# Minibinder replacements against a head decoration protein

The target is a head decoration protein from Caudoviricetes.

Target sequence: MATSYRQPVVLNTLSAAMGGNMSYESVRVTVTATMQDGSMLLASGAEAAVADAANVTGIIDFPQFEVGDYAAGDIILVPVVRRDAVVNSGALHFSDAAYGTETLTALAAAGVRLQAVTTSFTRN

Starting binder: SRFLREAEREFLRLARDYLREDRRLPSGISRRDAERVIDDFFRRAREAGVSSLRELYKLLQRSEYSPNEALSLFFLLQELDRQGGGRYRFERQ

Modelled complex:
Amino acid sequence: MATSYRQPVVLNTLSAAMGGNMSYESVRVTVTATMQDGSMLLASGAEAAVADAANVTGIIDFPQFEVGDYAAGDIILVPVVRRDAVVNSGALHFSDAAYGTETLTALAAAGVRLQAVTTSFTRN
Amino acid sequence: SRFLREAEREFLRLARDYLREDRRLPSGISRRDAERVIDDFFRRAREAGVSSLRELYKLLQRSEYSPNEALSLFFLLQELDRQGGGRYRFERQ
Repeated sequence: MATSYRQPVVLNTLSAAMGGNMSYESVRVTVTATMQDGSMLLASGAEAAVADAANVTGIIDFPQFEVGDYAAGDIILVPVVRRDAVVNSGALHFSDAAYGTETLTALAAAGVRLQAVTTSFTRN
Repeated sequence: SRFLREAEREFLRLARDYLREDRRLPSGISRRDAERVIDDFFRRAREAGVSSLRELYKLLQRSEYSPNEALSLFFLLQELDRQGGGRYRFERQ
């Protein structure tokens, strides 16, 4: 089976010179079996399902979130994008599906824009 | 370890660079608070025997730092990571 490189979650931030420091918050999450880089979150820090699309308020942007490094139930801090950013729609995950075409109402109101950038690579 | 000495030196240098013009670290913490948090972070890293950037991230993620302190440490780790080839997070187009 071929493996591919992880797609970037955040493509650009629209805030200050500190690399978008105002776009991010540190959020304490309880790891689930499906939580990963690009997972969408509710205000509570819980993973959003497809049905929660309008209420998504954050996106995990932590490419170091490697499979096997965390167990379900672990409580960890992760960097989360909340506002004023351009994010890769191809990298987003609900708890029960990859992002498709859902309207992310709360994120849009916070100045988060989606851009479809899909990149796949095969490792040797 | 050599890794931690070099990482701490770069952390302090980066923090000073960001603050030298009265700019704030992420979350608005002061220079004095930033230095205190960095000193404490690397003290804990030495006690835990941390020897890699990956382990520094894990130490931070399981820490009891306030959200503002943790965000500042994440950004400094990401900047250090960027200098070592992880710069895609802030320069991707």

All structures and binding effects here are computational predictions, not experimental measurements.

1. With the starting binder as the baseline, what happens on changing its lysine 58 to alanine, phenylalanine 75 to tyrosine and aspartate 81 to glutamine? Result: Predicted affinity falls sharply. No reliable pose emerges, so only the old contacts offer clues. Lys58 in helix 3 pairs with target Asp69, which alanine cannot do. In helix 4, Phe75 rests on target Tyr24 and Asp81 hydrogen-bonds to target Gln64.

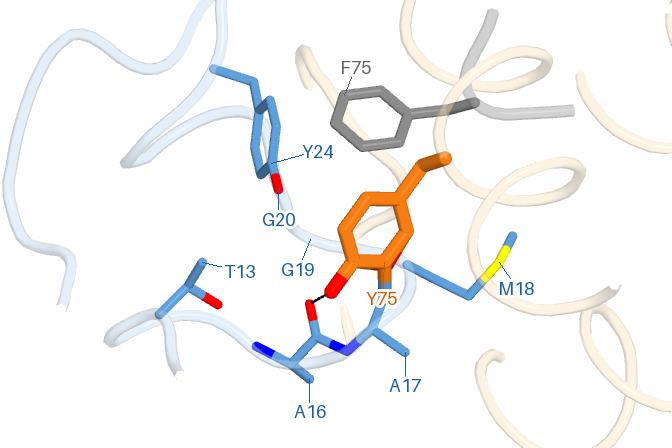
Phenylalanine 75 to tyrosine near target Met18 and Tyr24, with the old side chain gray, the new one orange and the target blue. Throughout, dashed lines are the polar contacts of just the one model drawn; the description keeps to bonds found in a majority of the models.

2. What about tyrosine 18 to proline, arginine 54 to glutamine, leucine 60 to methionine and aspartate 81 to glutamate? Result: This candidate is expected to be a much weaker binder. Its placement is uncertain. Glutamine cannot keep the salt bridge from Arg54, in helix 3, to target Asp69, and proline may disrupt helix 1.

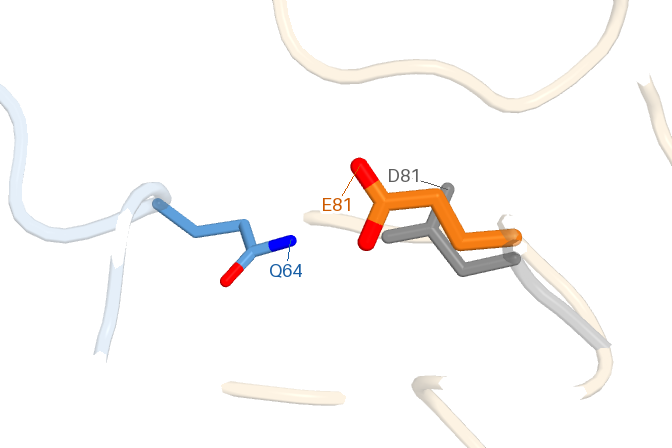
Aspartate 81 to glutamate beside target Gln64, overlaid on the baseline pose.

3. Does aspartate 39 to valine matter? Result: Predicted affinity is essentially unchanged, and the baseline stays. Neither side chain at this helix 2 position makes lasting contact with the target.

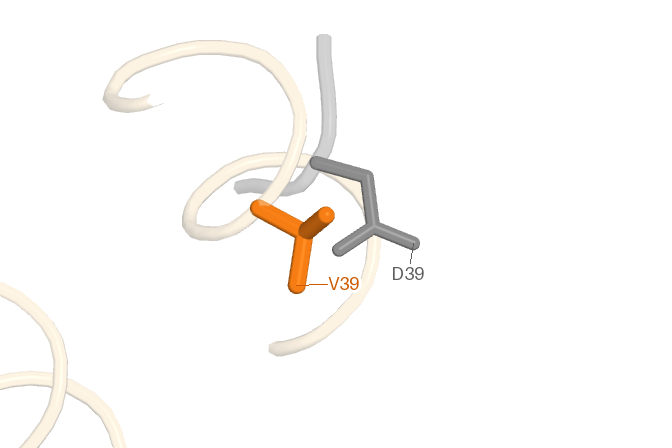
Aspartate 39 to valine, with no target residue close enough to show.

4. How do lysine 58 to phenylalanine, arginine 62 to serine and phenylalanine 75 to alanine fare? Result: They are predicted to destabilize the complex greatly. The model cannot settle on a pose. Helix 3 gives up the charges that pair with target Asp69 and Asp74, and helix 4 loses the ring against target Tyr24. Any of these could contribute.

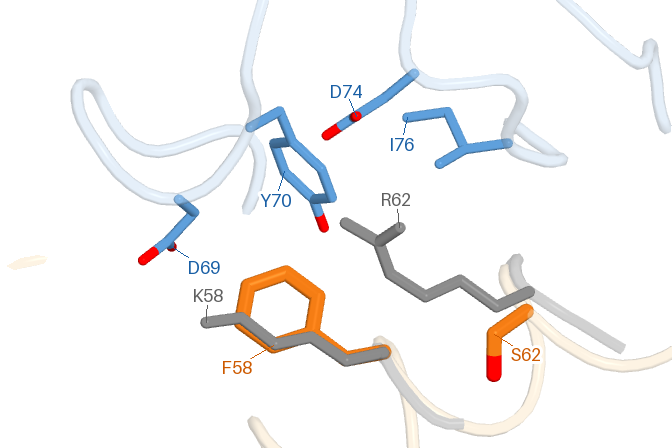
Arginine 62 to serine and lysine 58 to phenylalanine near target Asp69 and Asp74, overlaid on the baseline pose.

5. What follows from glutamine 61 to tryptophan, glutamine 78 to methionine, arginine 89 to valine and phenylalanine 90 to tyrosine? Result: The candidate is predicted to bind far more weakly. No dependable pose is found. Gln61 in helix 3 fits against target Phe62, Tyr70 and Ile76 and hydrogen-bonds to Tyr70 and the Leu77 backbone. Tryptophan may be too bulky there; the other replaced residues have little or no target contact.

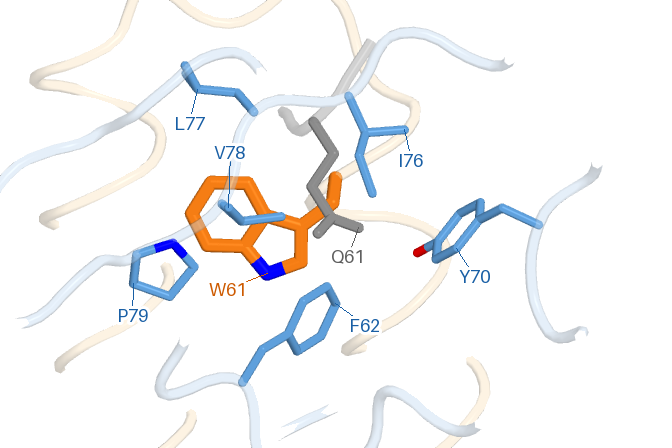
Glutamine 61 to tryptophan among target Phe62, Tyr70, Ile76 and Leu77.

6. What is the effect of aspartate 22 to glutamine, tyrosine 57 to methionine and arginine 62 to lysine? Result: Predicted affinity rises, making this the baseline. In helix 3, Met57 keeps contact with target Phe62 but not Gln64, and Lys62 gives up the bridge to target Asp74. Gln22 makes no steady contact. The binder's Gln61 gains a backbone hydrogen bond to target Arg28, and its Tyr88 meets target Gln64. Flexible methionine may allow better seating, but no replacement is tested alone.

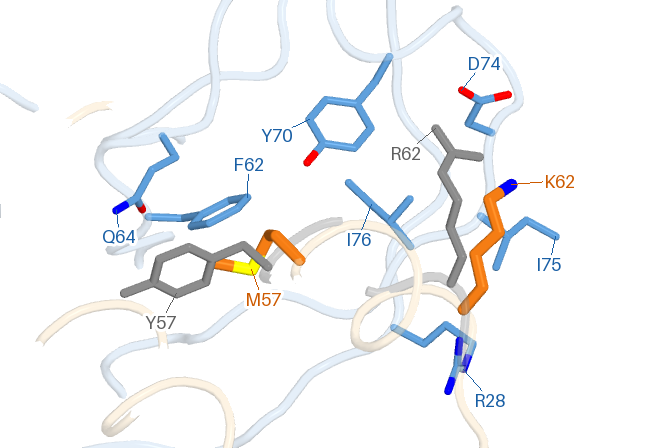
Tyrosine 57 to methionine and arginine 62 to lysine near target Arg28, Phe62, Gln64 and Asp74.

7. How does the binder respond to arginine 24 to lysine, proline 26 to leucine and arginine 82 to glutamate? Result: A much weaker binder is expected. In the loop after helix 1, Lys24 still reaches target Gly19, but Leu26 loses proline's contact with target Asn21. Proline's rigidity may help shape this loop. Position 82 stays off the interface.

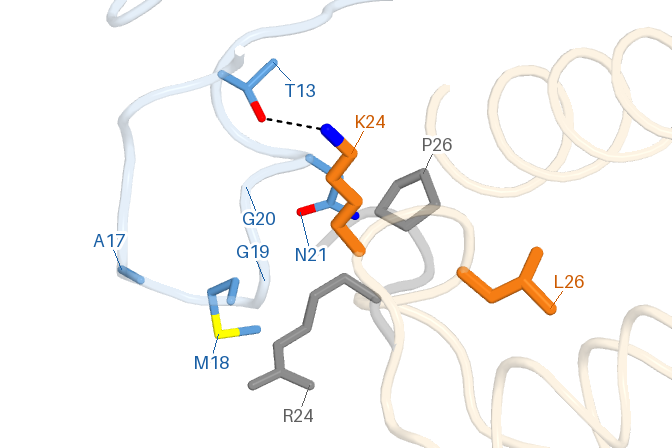
Arginine 24 to lysine and proline 26 to leucine near target Gly19, Gly20 and Asn21.

8. What about arginine 24 to lysine, leucine 25 to asparagine and tyrosine 88 to leucine? Result: Predicted affinity falls. The pose shifts, and these loop positions lose their respective contacts: packing on target Gly19, a backbone hydrogen bond to Asn21 and packing on Gln64. New packing elsewhere apparently does not compensate.

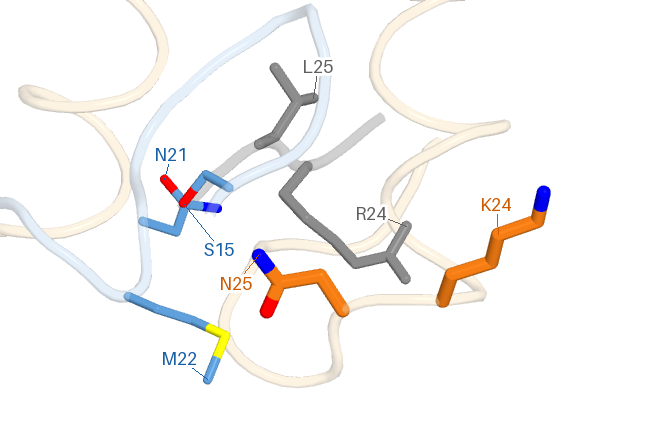
Leucine 25 to asparagine and arginine 24 to lysine near target Ser15, Asn21 and Met22, with the old binder overlaid on the new pose.

9. What does arginine 23 to glycine do alone? Result: It is predicted to stabilize the complex and joins the baseline. Neither residue contacts the target steadily, yet the binder's Arg54 and Lys58 now pack against target Asp69, and its Met57 against target Gln64. Glycine may let the loop relax so that helix 3 sits closer.

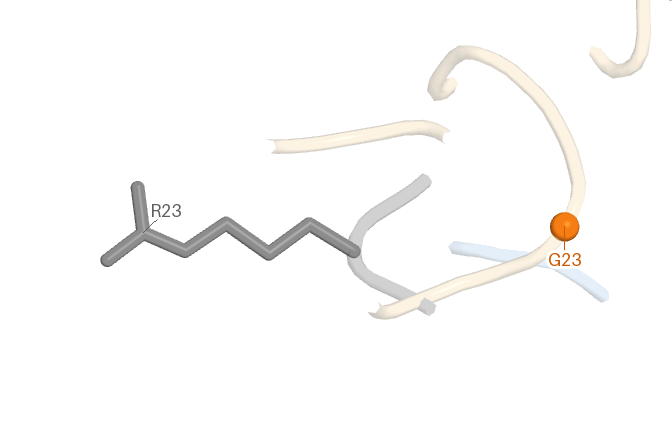
Arginine 23 to glycine, with the old binder overlaid on the new pose and no target residue in range.

10. What comes of leucine 25 to isoleucine, lysine 58 to alanine, glutamate 79 to aspartate and tyrosine 88 to methionine? Result: Predicted affinity drops steeply. The binder shifts, Ala58 loses lysine's packing and hydrogen bond with target Asp69, and Met88 leaves target Gln64. Long side chains at 58 and an aromatic ring at 88 may help hold this edge in place.

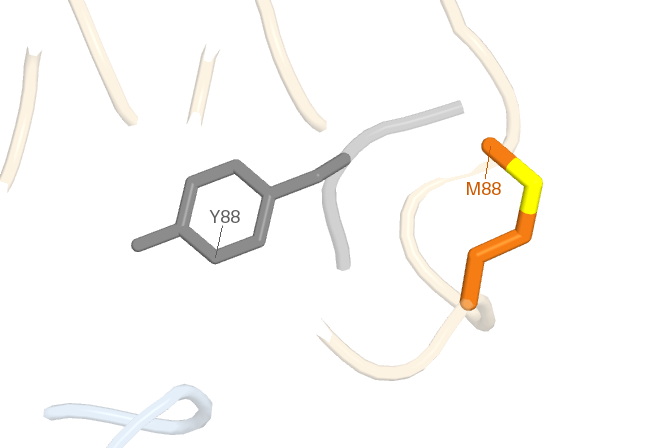
Tyrosine 88 to methionine, with the old binder overlaid on the new pose and no target residue in range.

11. How do proline 26 to isoleucine, leucine 71 to phenylalanine, arginine 82 to glutamine and arginine 89 to histidine compare? Result: This candidate is expected to be a weaker binder. Ile26 trades a backbone hydrogen bond with target Asn21 for packing on Met18. In helix 4, Phe71 keeps target Tyr24 but exchanges Glu25 for Asn21. The larger ring may displace the helix, since the binder's Pro67 also loses its bond to target Ser26.

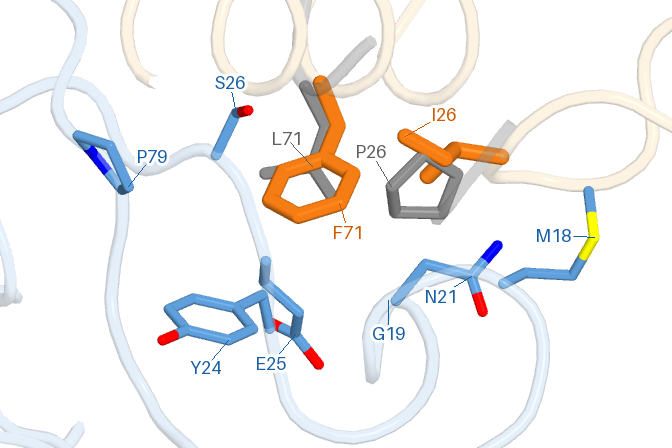
Leucine 71 to phenylalanine and proline 26 to isoleucine near target Met18, Asn21, Tyr24 and Glu25.

12. What happens with arginine 24 to serine, phenylalanine 74 to isoleucine, arginine 87 to valine and tyrosine 88 to leucine? Result: The replacements are predicted to destabilize the complex. Phe74 in helix 4 covers target Leu77, Val78 and Pro79; the smaller isoleucine misses Val78. The loop replacements also lose target Gly19, Glu66 and Gln64, so the cost may be shared.

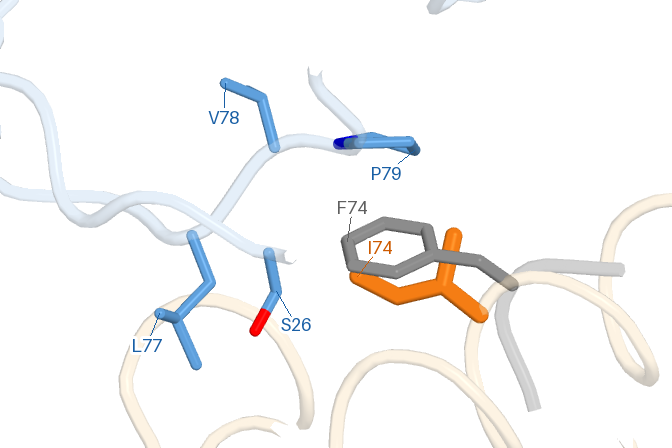
Phenylalanine 74 to isoleucine beside target Leu77, Val78 and Pro79.

13. What about arginine 24 to glycine, aspartate 33 to glutamate, arginine 54 to lysine and proline 67 to serine? Result: The candidate is predicted to bind more tightly and becomes the baseline. Lys54 preserves the bridge to target Asp69, while Ser67 in helix 4 offers a hydroxyl to the backbone of target Ser26. The binder's Leu71 gains packing on target Ser26 and Pro79. Better seating of helix 4 may outweigh Gly24's lost contact with target Gly19; Glu33 stays off the interface.

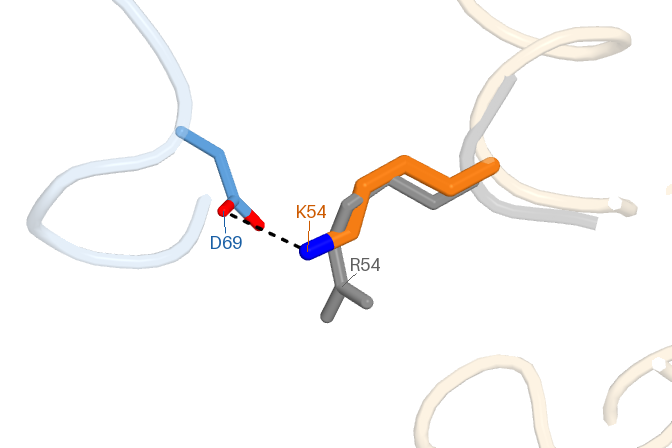
Arginine 54 to lysine beside target Asp69.

14. What follows from arginine 31 to proline, glutamate 47 to arginine, lysine 54 to arginine and aspartate 81 to glutamate? Result: There is a large fall in predicted affinity. Arg54 only grazes target Asp69, although arginine formed a salt bridge here earlier. Glu81 still bonds to target Gln64, but the binder's Met57 and Tyr88 lose that residue. The helix 2 replacements lie off the interface and may disturb the fold.

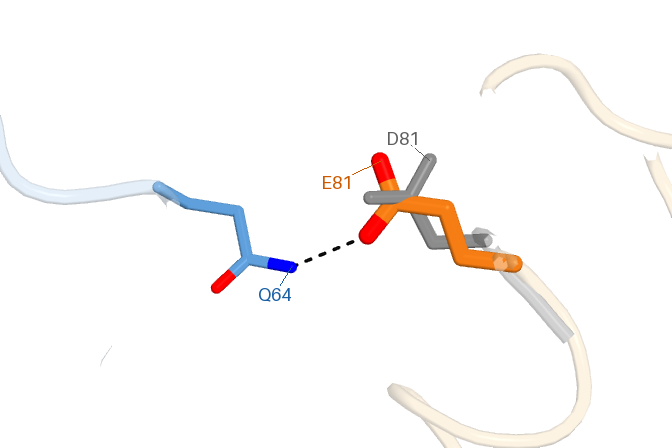
Aspartate 81 to glutamate beside target Gln64.

15. What does lysine 54 to glutamate do alone? Result: Predicted affinity falls. The salt bridge to target Asp69 disappears, as does Lys58's hydrogen bond to its backbone. Like charges probably repel here, and new bridges from the binder's Arg87 to target Glu66 and Asp69 do not make up the loss.

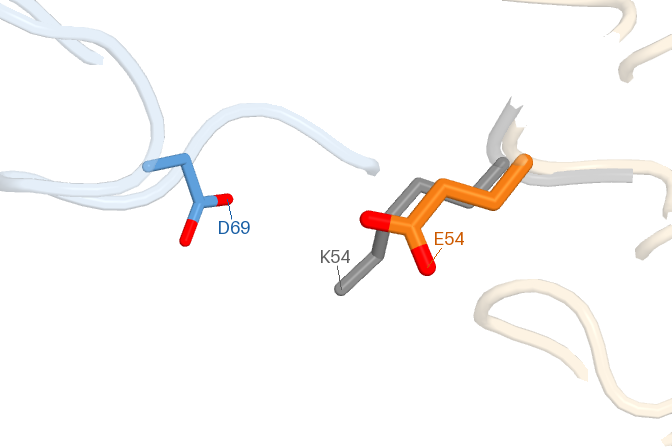
Lysine 54 to glutamate beside target Asp69.

16. How do proline 26 to valine, serine 63 to asparagine, arginine 82 to leucine and glycine 86 to leucine fare? Result: The complex is predicted to be far less stable. Loop positions 26 and 63 lose their backbone hydrogen bonds to target Asn21 and Arg28. The pose shifts, and the binder's Gln61 loses its backbone pairing with target Leu77. Altered loop shapes could be responsible.

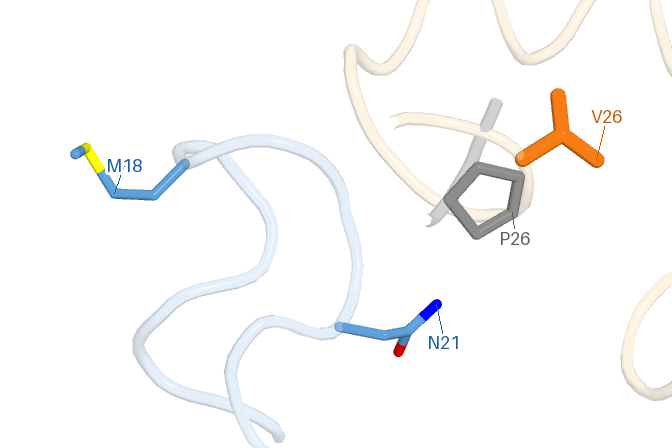
Proline 26 to valine near target Met18 and Asn21.

17. What is the effect of phenylalanine 3 to proline, serine 27 to glutamate, glutamine 61 to methionine and phenylalanine 90 to leucine? Result: The candidate is expected to bind much more weakly. Met61 keeps glutamine's packing and backbone pairing but lacks its side-chain hydrogen bonds to target Tyr70 and Leu77. Filling this site may not be enough, though proline in helix 1 could also contribute.

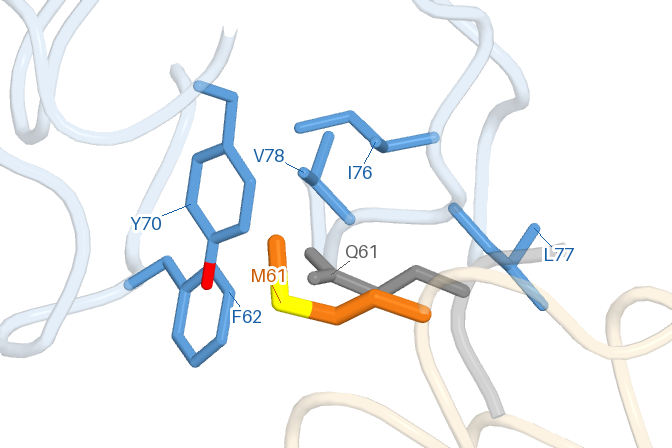
Glutamine 61 to methionine among target Phe62, Tyr70, Ile76 and Leu77.

18. What about serine 27 to asparagine, serine 67 to leucine and phenylalanine 74 to valine? Result: Predicted affinity falls sharply. No trustworthy pose remains. Leucine lacks the hydroxyl that bonds to target Ser26, and valine is probably too small to span target Leu77 to Pro79.

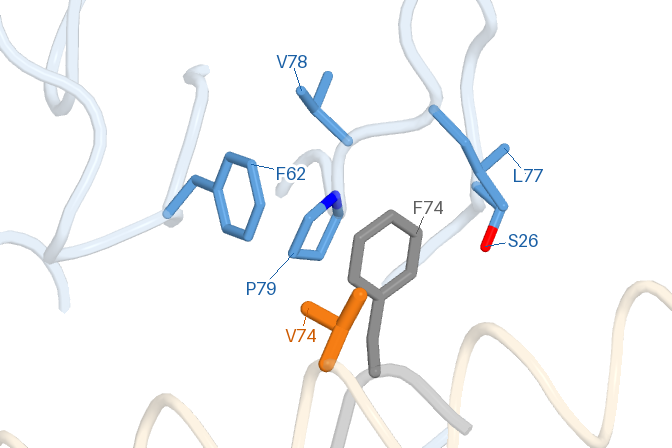
Phenylalanine 74 to valine near target Leu77, Val78 and Pro79.

Candidate 13 is the best overall and is predicted to bind far more tightly than the starting binder. It carries the replacements from candidates 6, 9 and 13.

Final binder: SRFLREAEREFLRLARDYLREQGGLPSGISRREAERVIDDFFRRAREAGVSSLKELMKLLQKSEYSSNEALSLFFLLQELDRQGGGRYRFERQ

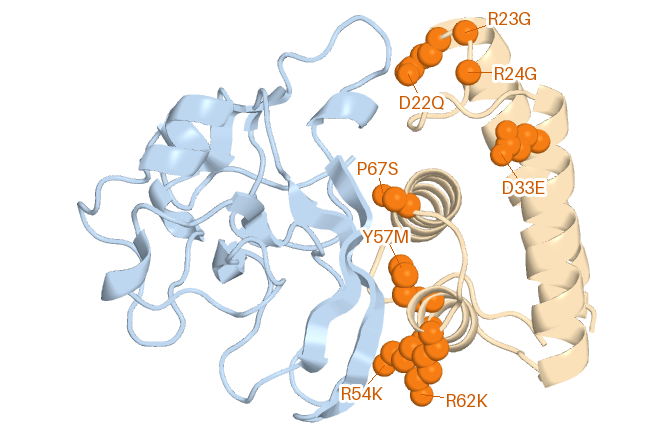
The final complex, with the target pale blue, the binder pale orange and side chains that differ from the start as orange spheres.

The predictions favor an interface carried by binder helices 3 and 4. Helix 3 supplies positive charge at 54 for target Asp69, Lys58 against target Asp69 and Tyr70, and Met57 against target Phe62 and Gln64. Its Gln61 both packs and hydrogen-bonds, reaching target Tyr70 and Leu77. Helix 4 supplies the small, polar Ser67 for target Ser26, and the hydrophobic Leu71, Phe74 and Phe75 for the target surface around Tyr24 and Leu77 to Pro79. The binder's Gln78, Asp81 and Tyr88 surround target Gln64. In the binder's loops, the predictions favor glycine at 23, with Pro26 and Ser63 retained for backbone bonds to target Asn21 and Arg28.

They disfavor negative charge at 54. Less certainly, because these replacements come in groups, they argue against losing Lys58, Pro26 or Tyr88, removing the amide at 61, shrinking Phe74, and introducing prolines into helices.